Researcher: The target is a CARD domain-containing protein from Astyanax mexicanus.

Target sequence: KILKPGPERSLPMKTVWFVTTHRNALIKGVSLVNPIADDLNELIGEEKYSIITECKTPQKQMRKIYSFLCGGQEIKRKFYESLLRHKPHLVADLTGAD

Starting binder: PKKEERKILNEMAKELEEREQEVDKEYDKANKILKKVLKLEAMENADQKKLDKALAKIDAGFAELQKIENSIMEIEDIVDELLNN

Predicted starting complex, target first:
């Protein structure tokens, strides 16, 4: 039996659209960024992780993340998954406003 | 030195404002193209050439956004250095 493709093939552009369209709201709405940076570390590597965690404010941390998100769709999907894990109420609120 | 430093800070604040406006415009363009991609993907017999073209425009848009975001971060770092030292 051939299994259907997994979730990562079913939602790529909707998650890309979500993190892109809600950039300003997410930068303002995420006050504790380090757990999200932790989730991204494997994909972005220790150098970029350190750049994020060294920022003095959550807003600068999120802006640095968004610069890295511009580099690929896979990092955008990982970021969305991290937002769901750590900020499910914020993701739900923004999804309902769509 | 304070007059010259204040002049530099004012010029950088103006440039930051311009870059943030540029970021907003480019994200709006990317979002419109992403909506088009979502519509094309929902169609049963989507025109693959139109989809490929839209995806290429998204890639180009994010490459441009990355440059603008990096420019903003560079300016913010310089401002932080001036204000702290």
């Amino acid at each position: 039996k051939i299994l259907k493709p997994g979730p990562e093939r079913s939602l790529p552009m909707k998650t890309v659209w979500f993190v892109t369209t809600h950039r300003n709201a997410l930068i303002k709405g995420v006050s504790l960024v380090n757990p999200i940076a932790d989730d991204l570390n494997e994909l972005i590597g220790e150098e970029k992780y350190s750049i994020i965690t060294e920022c003095k404010t959550p807003q600068k941390q999120m802006r640095k993340i968004y610069s890295f998100l511009c580099g690929g769709q896979e990092i955008k999907r990982k970021f969305y998954e991290s937002l769901l894990r750590h900020k499910p109420h914020l993701v739900a609120d923004l999804t309902g406003a769509d | 030195p304070k007059k010259e430093e204040r002049k530099i800070l004012n010029e950088m604040a103006k440039e930051l404002e311009e870059r943030e406006q540029e970021v907003d415009k480019e994200y709006d363009k990317a979002n419109k193209i992403l909506k088009k991609v979502l519509k094309l993907e929902a169609m049963e017999n989507a025109d693959q050439k139109k989809l490929d073209k839209a995806l290429a425009k998204i890639d180009a848009g994010f490459a441009e956004l990355q440059k603008i975001e990096n420019s903003i971060m560079e300016i913010e770092d310089i401002v932080d250095e001036l204000l702290n030292n």

Modeller: None of these binders has been made or tested, so all structures and binding effects are predictions.

Researcher: What happens with the binder mutations E41A, in helix 1, and F62M, in helix 2?

Modeller: Together they are predicted to weaken binding greatly. The binder's E41 only grazes target M13, but its F62 rests against target V16, T20, C70 and K76. The mutant cannot be placed reliably on the target. Losing the aromatic ring is a plausible cause, though this step cannot separate the two mutations.

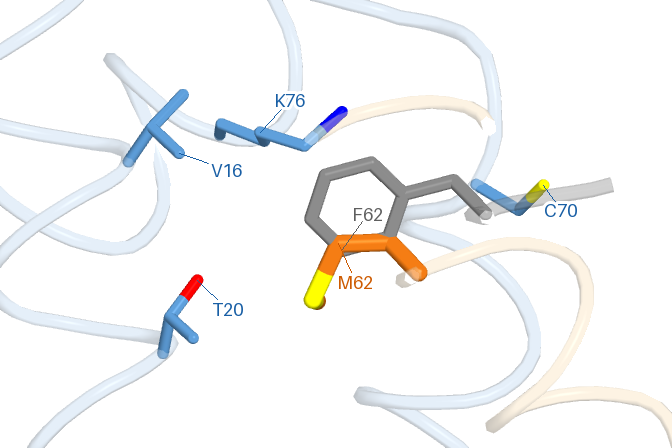
F62M beside target V16, T20, C70 and K76, with the old side chain gray, the new one orange and target residues blue. Throughout, dashed lines are the polar contacts of just the one model drawn; a bond that most other predictions lack is treated as absent in the text.

Researcher: What about K35Y with E76W, again on the starting binder?

Modeller: That pair is expected to hurt badly. K35 in helix 1 lies against target W17, while E76 in helix 2 just reaches target K60 and R63. With both charged residues replaced by bulky aromatics, no dependable binding arrangement emerges, so there are no new contacts to interpret. The starting binder remains the current lead.

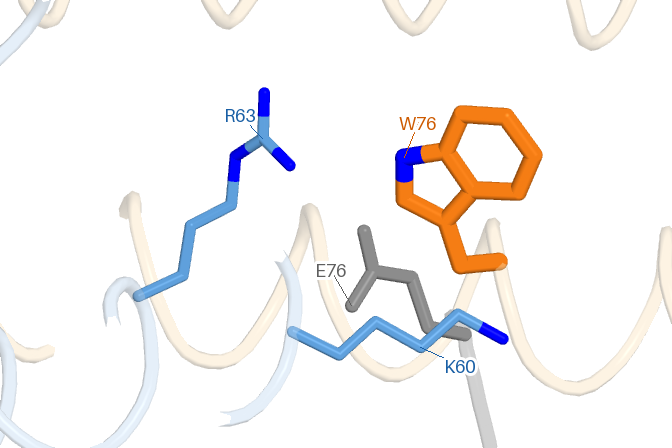
E76W with target K60 and R63.

Researcher: And E69Q, in helix 2?

Modeller: It is predicted to strengthen binding, and becomes the current lead. The glutamate forms a salt bridge with target R23 and touches target S67; glutamine keeps only the S67 contact. Elsewhere, binder Y27 gains target Y66 and binder L65 gains target C70, while binder M73 leaves S67. The neutral amide may let the surrounding surfaces fit together well enough to outweigh the lost charge pair.

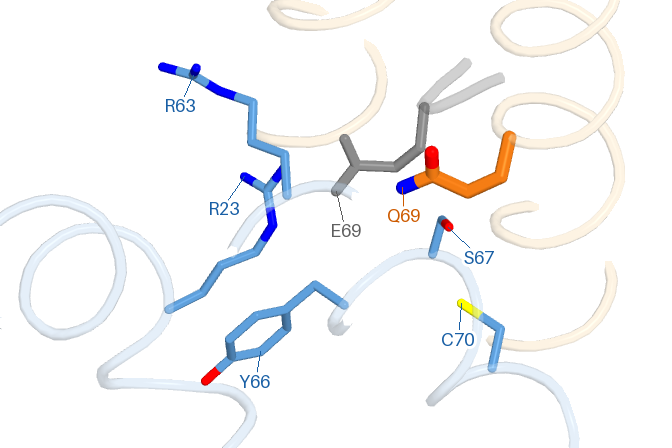
E69Q among target R23, R63, Y66, S67 and C70.

Researcher: With Q69 carried forward, what does L38I do?

Modeller: Predicted binding is essentially unchanged. At this helix 1 position, leucine and isoleucine both sit against target M13, K14 and W17, so the patch seems to tolerate a change in branching. The current lead keeps leucine.

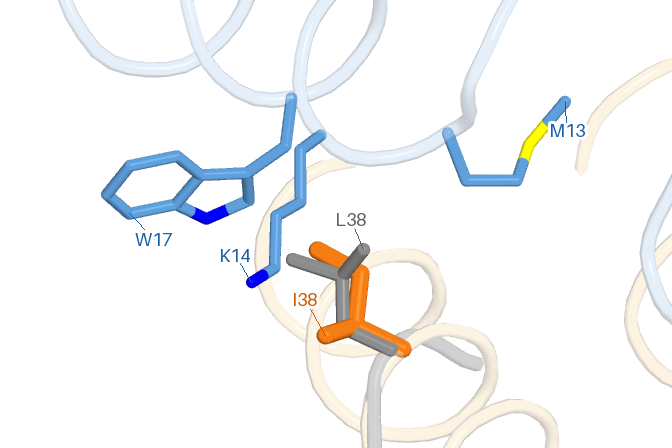
L38I with target M13, K14 and W17.

Researcher: How does A30L, in the same helix, fare?

Modeller: This variant is predicted to bind more tightly and takes over as the current lead. Alanine skims target T20, yet leucine has no stable contact with the target. Instead, T20 gains a hydrogen bond from binder N31 and packing from binder F62. The benefit may be indirect, with the larger side chain helping to position its neighbours.

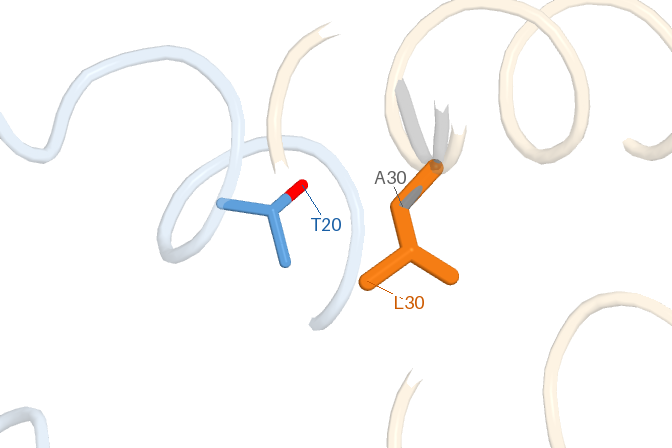
A30L near target T20.

Researcher: Suppose that design takes Y27F and Q69D together.

Modeller: Predicted binding is sharply reduced, and neither is kept. Y27 in helix 1 contacts target T20, R23 and Y66, but the binder shifts and F27 meets target N24 instead. Position 69 trades target S67 for salt bridges with target R23 and R63. Although some new packing appears, binder E20 and D24 lose their salt bridges to R23, and binder N31 loses its hydrogen bond to T20. The short aspartate may pull the binder out of position, but its effect is not isolated.

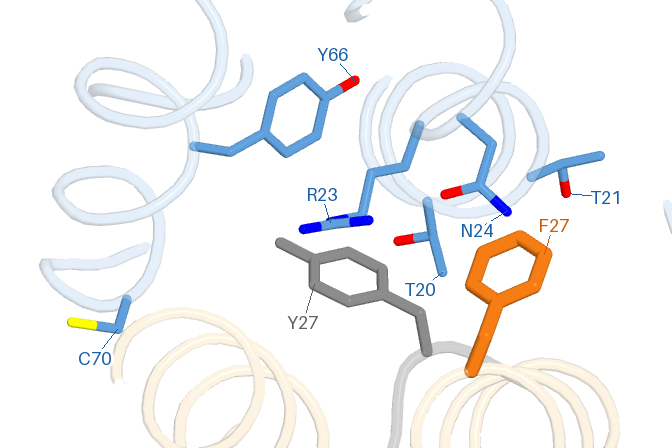
Y27F with target T20, T21, R23, N24, Y66 and C70.

Researcher: What about Q69L by itself?

Modeller: It is predicted to weaken binding considerably, so glutamine stays. Leucine still touches target S67, and helix 2 gains contacts with target K60 and K64. Helix 1, however, loses three links: D24 to target R23, Y27 to target Y66, and the N31 hydrogen bond to target T20. This suggests that position 69 suits a side chain that is polar but uncharged.

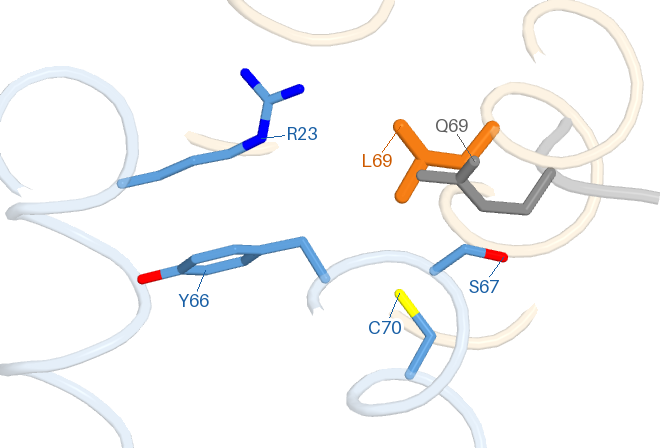
Q69L beside target R23, Y66, S67 and C70.

Researcher: What does L34Y do in helix 1?

Modeller: It is expected to hurt, and is set aside. Leucine nestles against target V16, W17 and T20, whereas tyrosine holds only W17. The binder shifts, bringing its L30, I58 and F62 onto W17, while its N31 loses hydrogen bonds to target T20 and T21 and its V37 leaves target M13. The ring is probably too large for the space leucine fills.

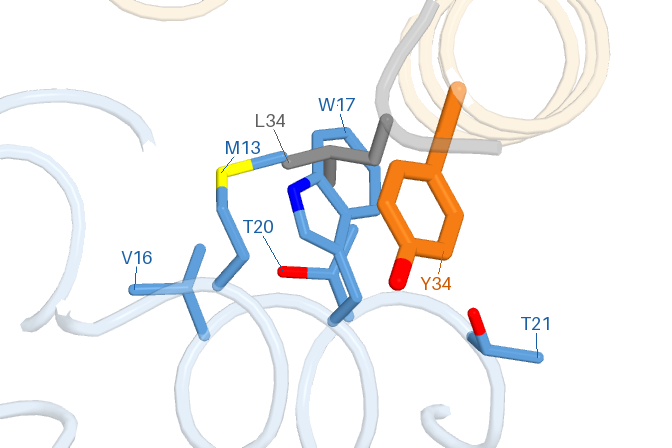
L34Y with target M13, V16, W17, T20 and T21.

Researcher: And L55Y, in helix 2?

Modeller: Predicted binding stays about the same. Leucine brushes target M13, and tyrosine only brushes target R9 and M13. The position appears too peripheral for the ring to matter, and the current lead stands.

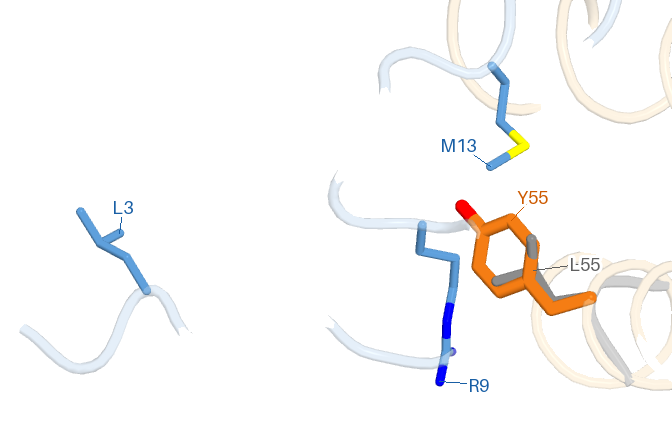
L55Y near target L3, R9 and M13.

Researcher: How about F62Q?

Modeller: That variant is predicted to bind far more weakly, so phenylalanine stays. Its ring lies against target V16, T20, C70 and K76, while glutamine makes only glancing contact with C70 and K76. Binder N31 also loses its hydrogen bond to T20. A flexible, polar amide presumably cannot replace a broad nonpolar face on this patch.

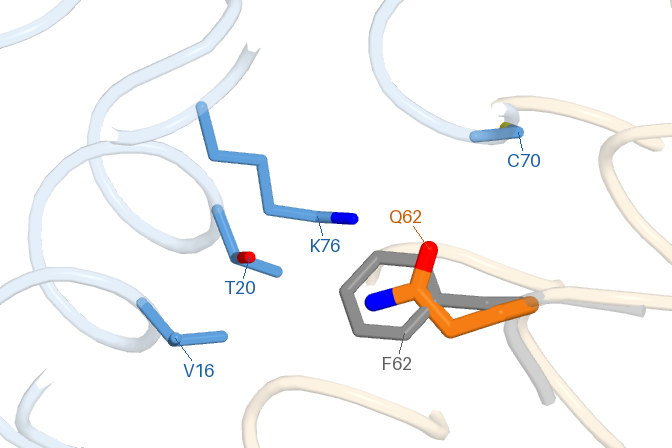
F62Q with target V16, T20, C70 and K76.

Researcher: What comes of L51Q, also in helix 2?

Modeller: It is expected to make little difference and is not carried forward. Neither residue contacts the target consistently, which probably explains the tolerance. Binder N31 loses its packing against target T20, at no evident cost.

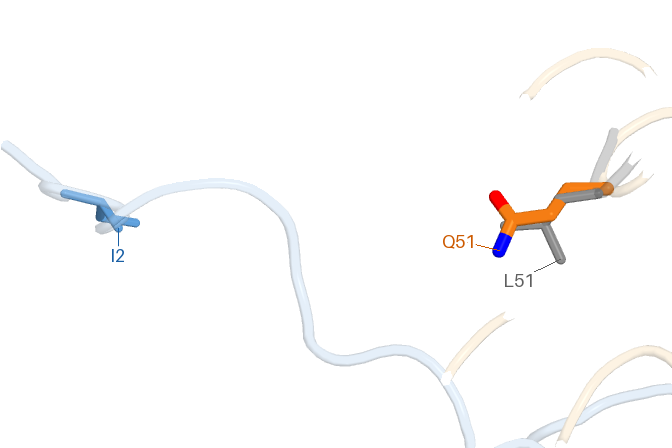
L51Q with target I2.

Researcher: Back at position 38, what about L38M?

Modeller: There is no appreciable change in predicted binding. Methionine covers target M13, K14 and W17, just as leucine and isoleucine do. A medium-sized hydrophobic side chain seems sufficient here, whatever its exact shape. The current lead retains L38.

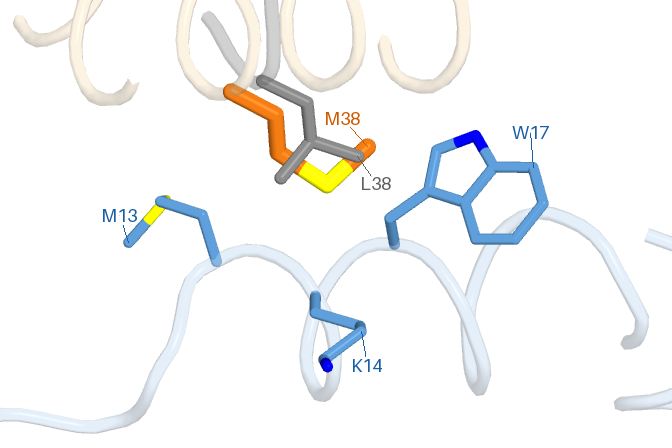
L38M beside target M13, K14 and W17.

Researcher: What does E41A do on its own?

Modeller: Predicted binding is reduced, so glutamate stays. In the current lead, E41 leans on target M13, whereas alanine has no lasting target contact. Target T20 also loses its hydrogen bond from binder N31 and its packing with binder F62. Glutamate's length may be what counts, since its methylene groups can lie against methionine.

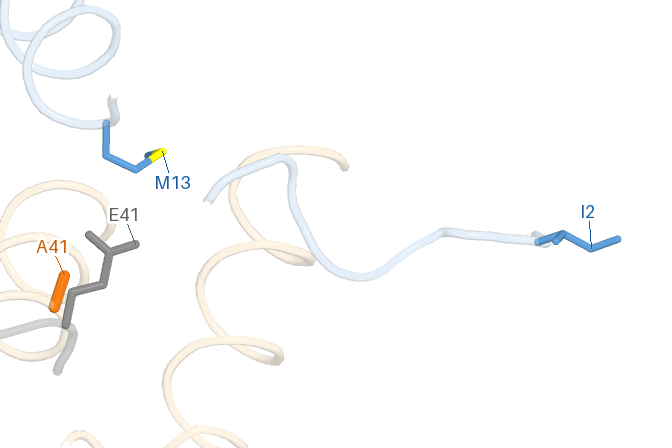
E41A with target I2 and M13.

Researcher: And I58W combined with Q69L, both in helix 2?

Modeller: The combination is predicted to weaken binding severely and is dropped. Beforehand, I58 lightly touches target M13 and Q69 rests on target S67; afterwards, the binder's placement is too uncertain to assign contacts. Q69L alone already carries a large predicted penalty, so this step says little about the tryptophan.

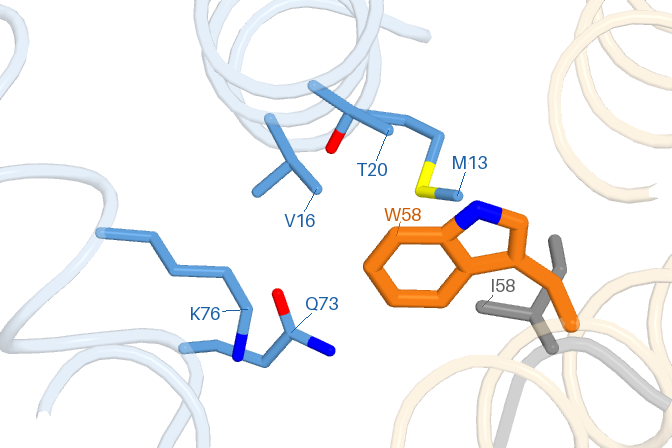
I58W among target M13, V16, T20, Q73 and K76.

Researcher: How does L34F fare?

Modeller: It is expected to hurt a great deal, and leucine remains. Phenylalanine keeps leucine's contacts with target V16, W17 and T20 and adds target M13. But binder V37 and L38 both lose M13, and the hydrogen bond from binder N31 to T20 disappears. As with tyrosine, the ring seems to crowd the site, here gaining a contact at its neighbours' expense.

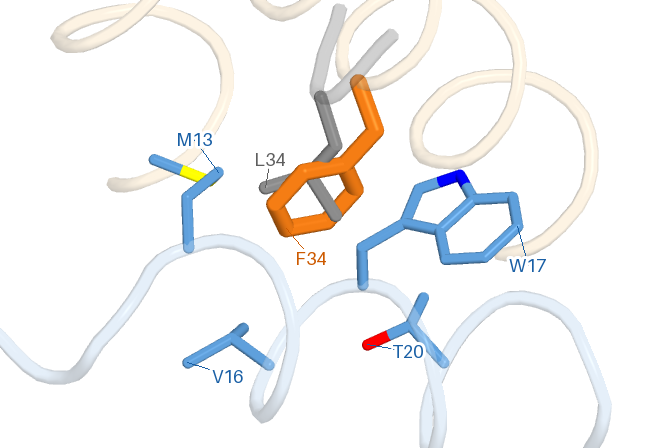
L34F with target M13, V16, W17 and T20.

Researcher: What about Y27F with N31A, both in helix 1?

Modeller: Predicted binding is improved, and both join the current lead. F27 keeps tyrosine's contacts with target T20, R23 and Y66 and adds target C70. A31 still touches target T21, but gives up asparagine's packing on T20 and its hydrogen bonds to T20 and the T21 backbone. Binder F62 also leaves T20.

Burying fewer polar groups may compensate, since stripping water from them costs energy, but neither mutation can be credited alone. The result also cautions against blaming earlier setbacks on the lost N31 hydrogen bond, which may only have been a symptom of disturbed packing.

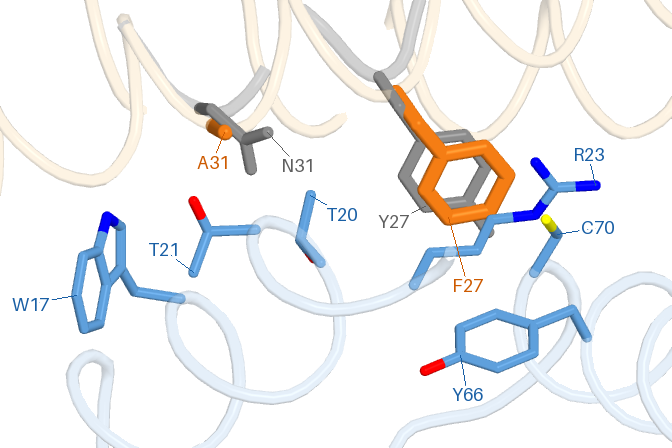
Y27F and N31A with target W17, T20, T21, R23, Y66 and C70.

Researcher: Which design is best overall?

Modeller: The one carrying Y27F, A30L, N31A and E69Q. It is predicted to bind much more tightly than the starting binder, and its interface is modelled with confidence.

Final sequence: PKKEERKILNEMAKELEEREQEVDKEFDKLAKILKKVLKLEAMENADQKKLDKALAKIDAGFAELQKIQNSIMEIEDIVDELLNN

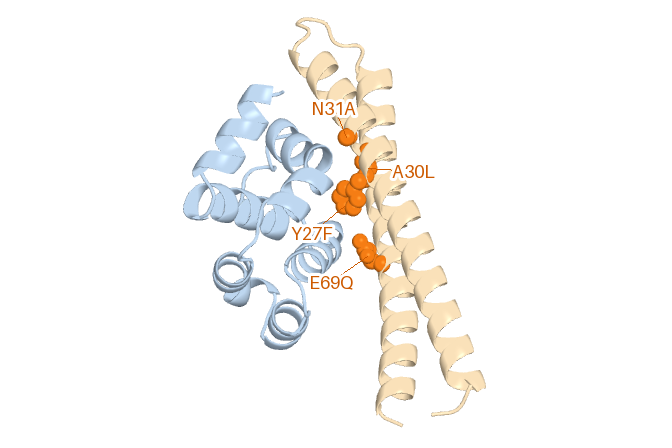
The whole final complex, with the target pale blue, the binder pale orange and side chains that differ from the start as orange spheres.

Researcher: So what does this target want from a binder?

Modeller: The predictions favor a closely fitted, mostly nonpolar face spread over two helices. Aromatic rings suit binder position 27, against target T20, R23, Y66 and C70, and position 62, against target V16, C70 and K76. Binder position 34 favors leucine against target V16, W17 and T20, while position 38 accepts leucine, isoleucine or methionine. Binder K35 and V37 add cover over target W17 and M13, respectively. Leucine is preferred to alanine at binder position 30, apparently indirectly, and alanine at 31 works in company with F27.

Among polar residues, the predictions favor glutamine at binder position 69, beside target S67, over glutamate or leucine. The final model also has salt bridges from binder E20 and D24 to target R23 and from binder E76 to target K64, though no step isolates their value.

In the binder, the predictions argue against aromatic rings at 34, glutamine in place of the ring at 62, and trimming E41 to alanine, while the mutations at peripheral positions 51 and 55 offer little. They also discourage adding a salt bridge or contact where it displaces those around it.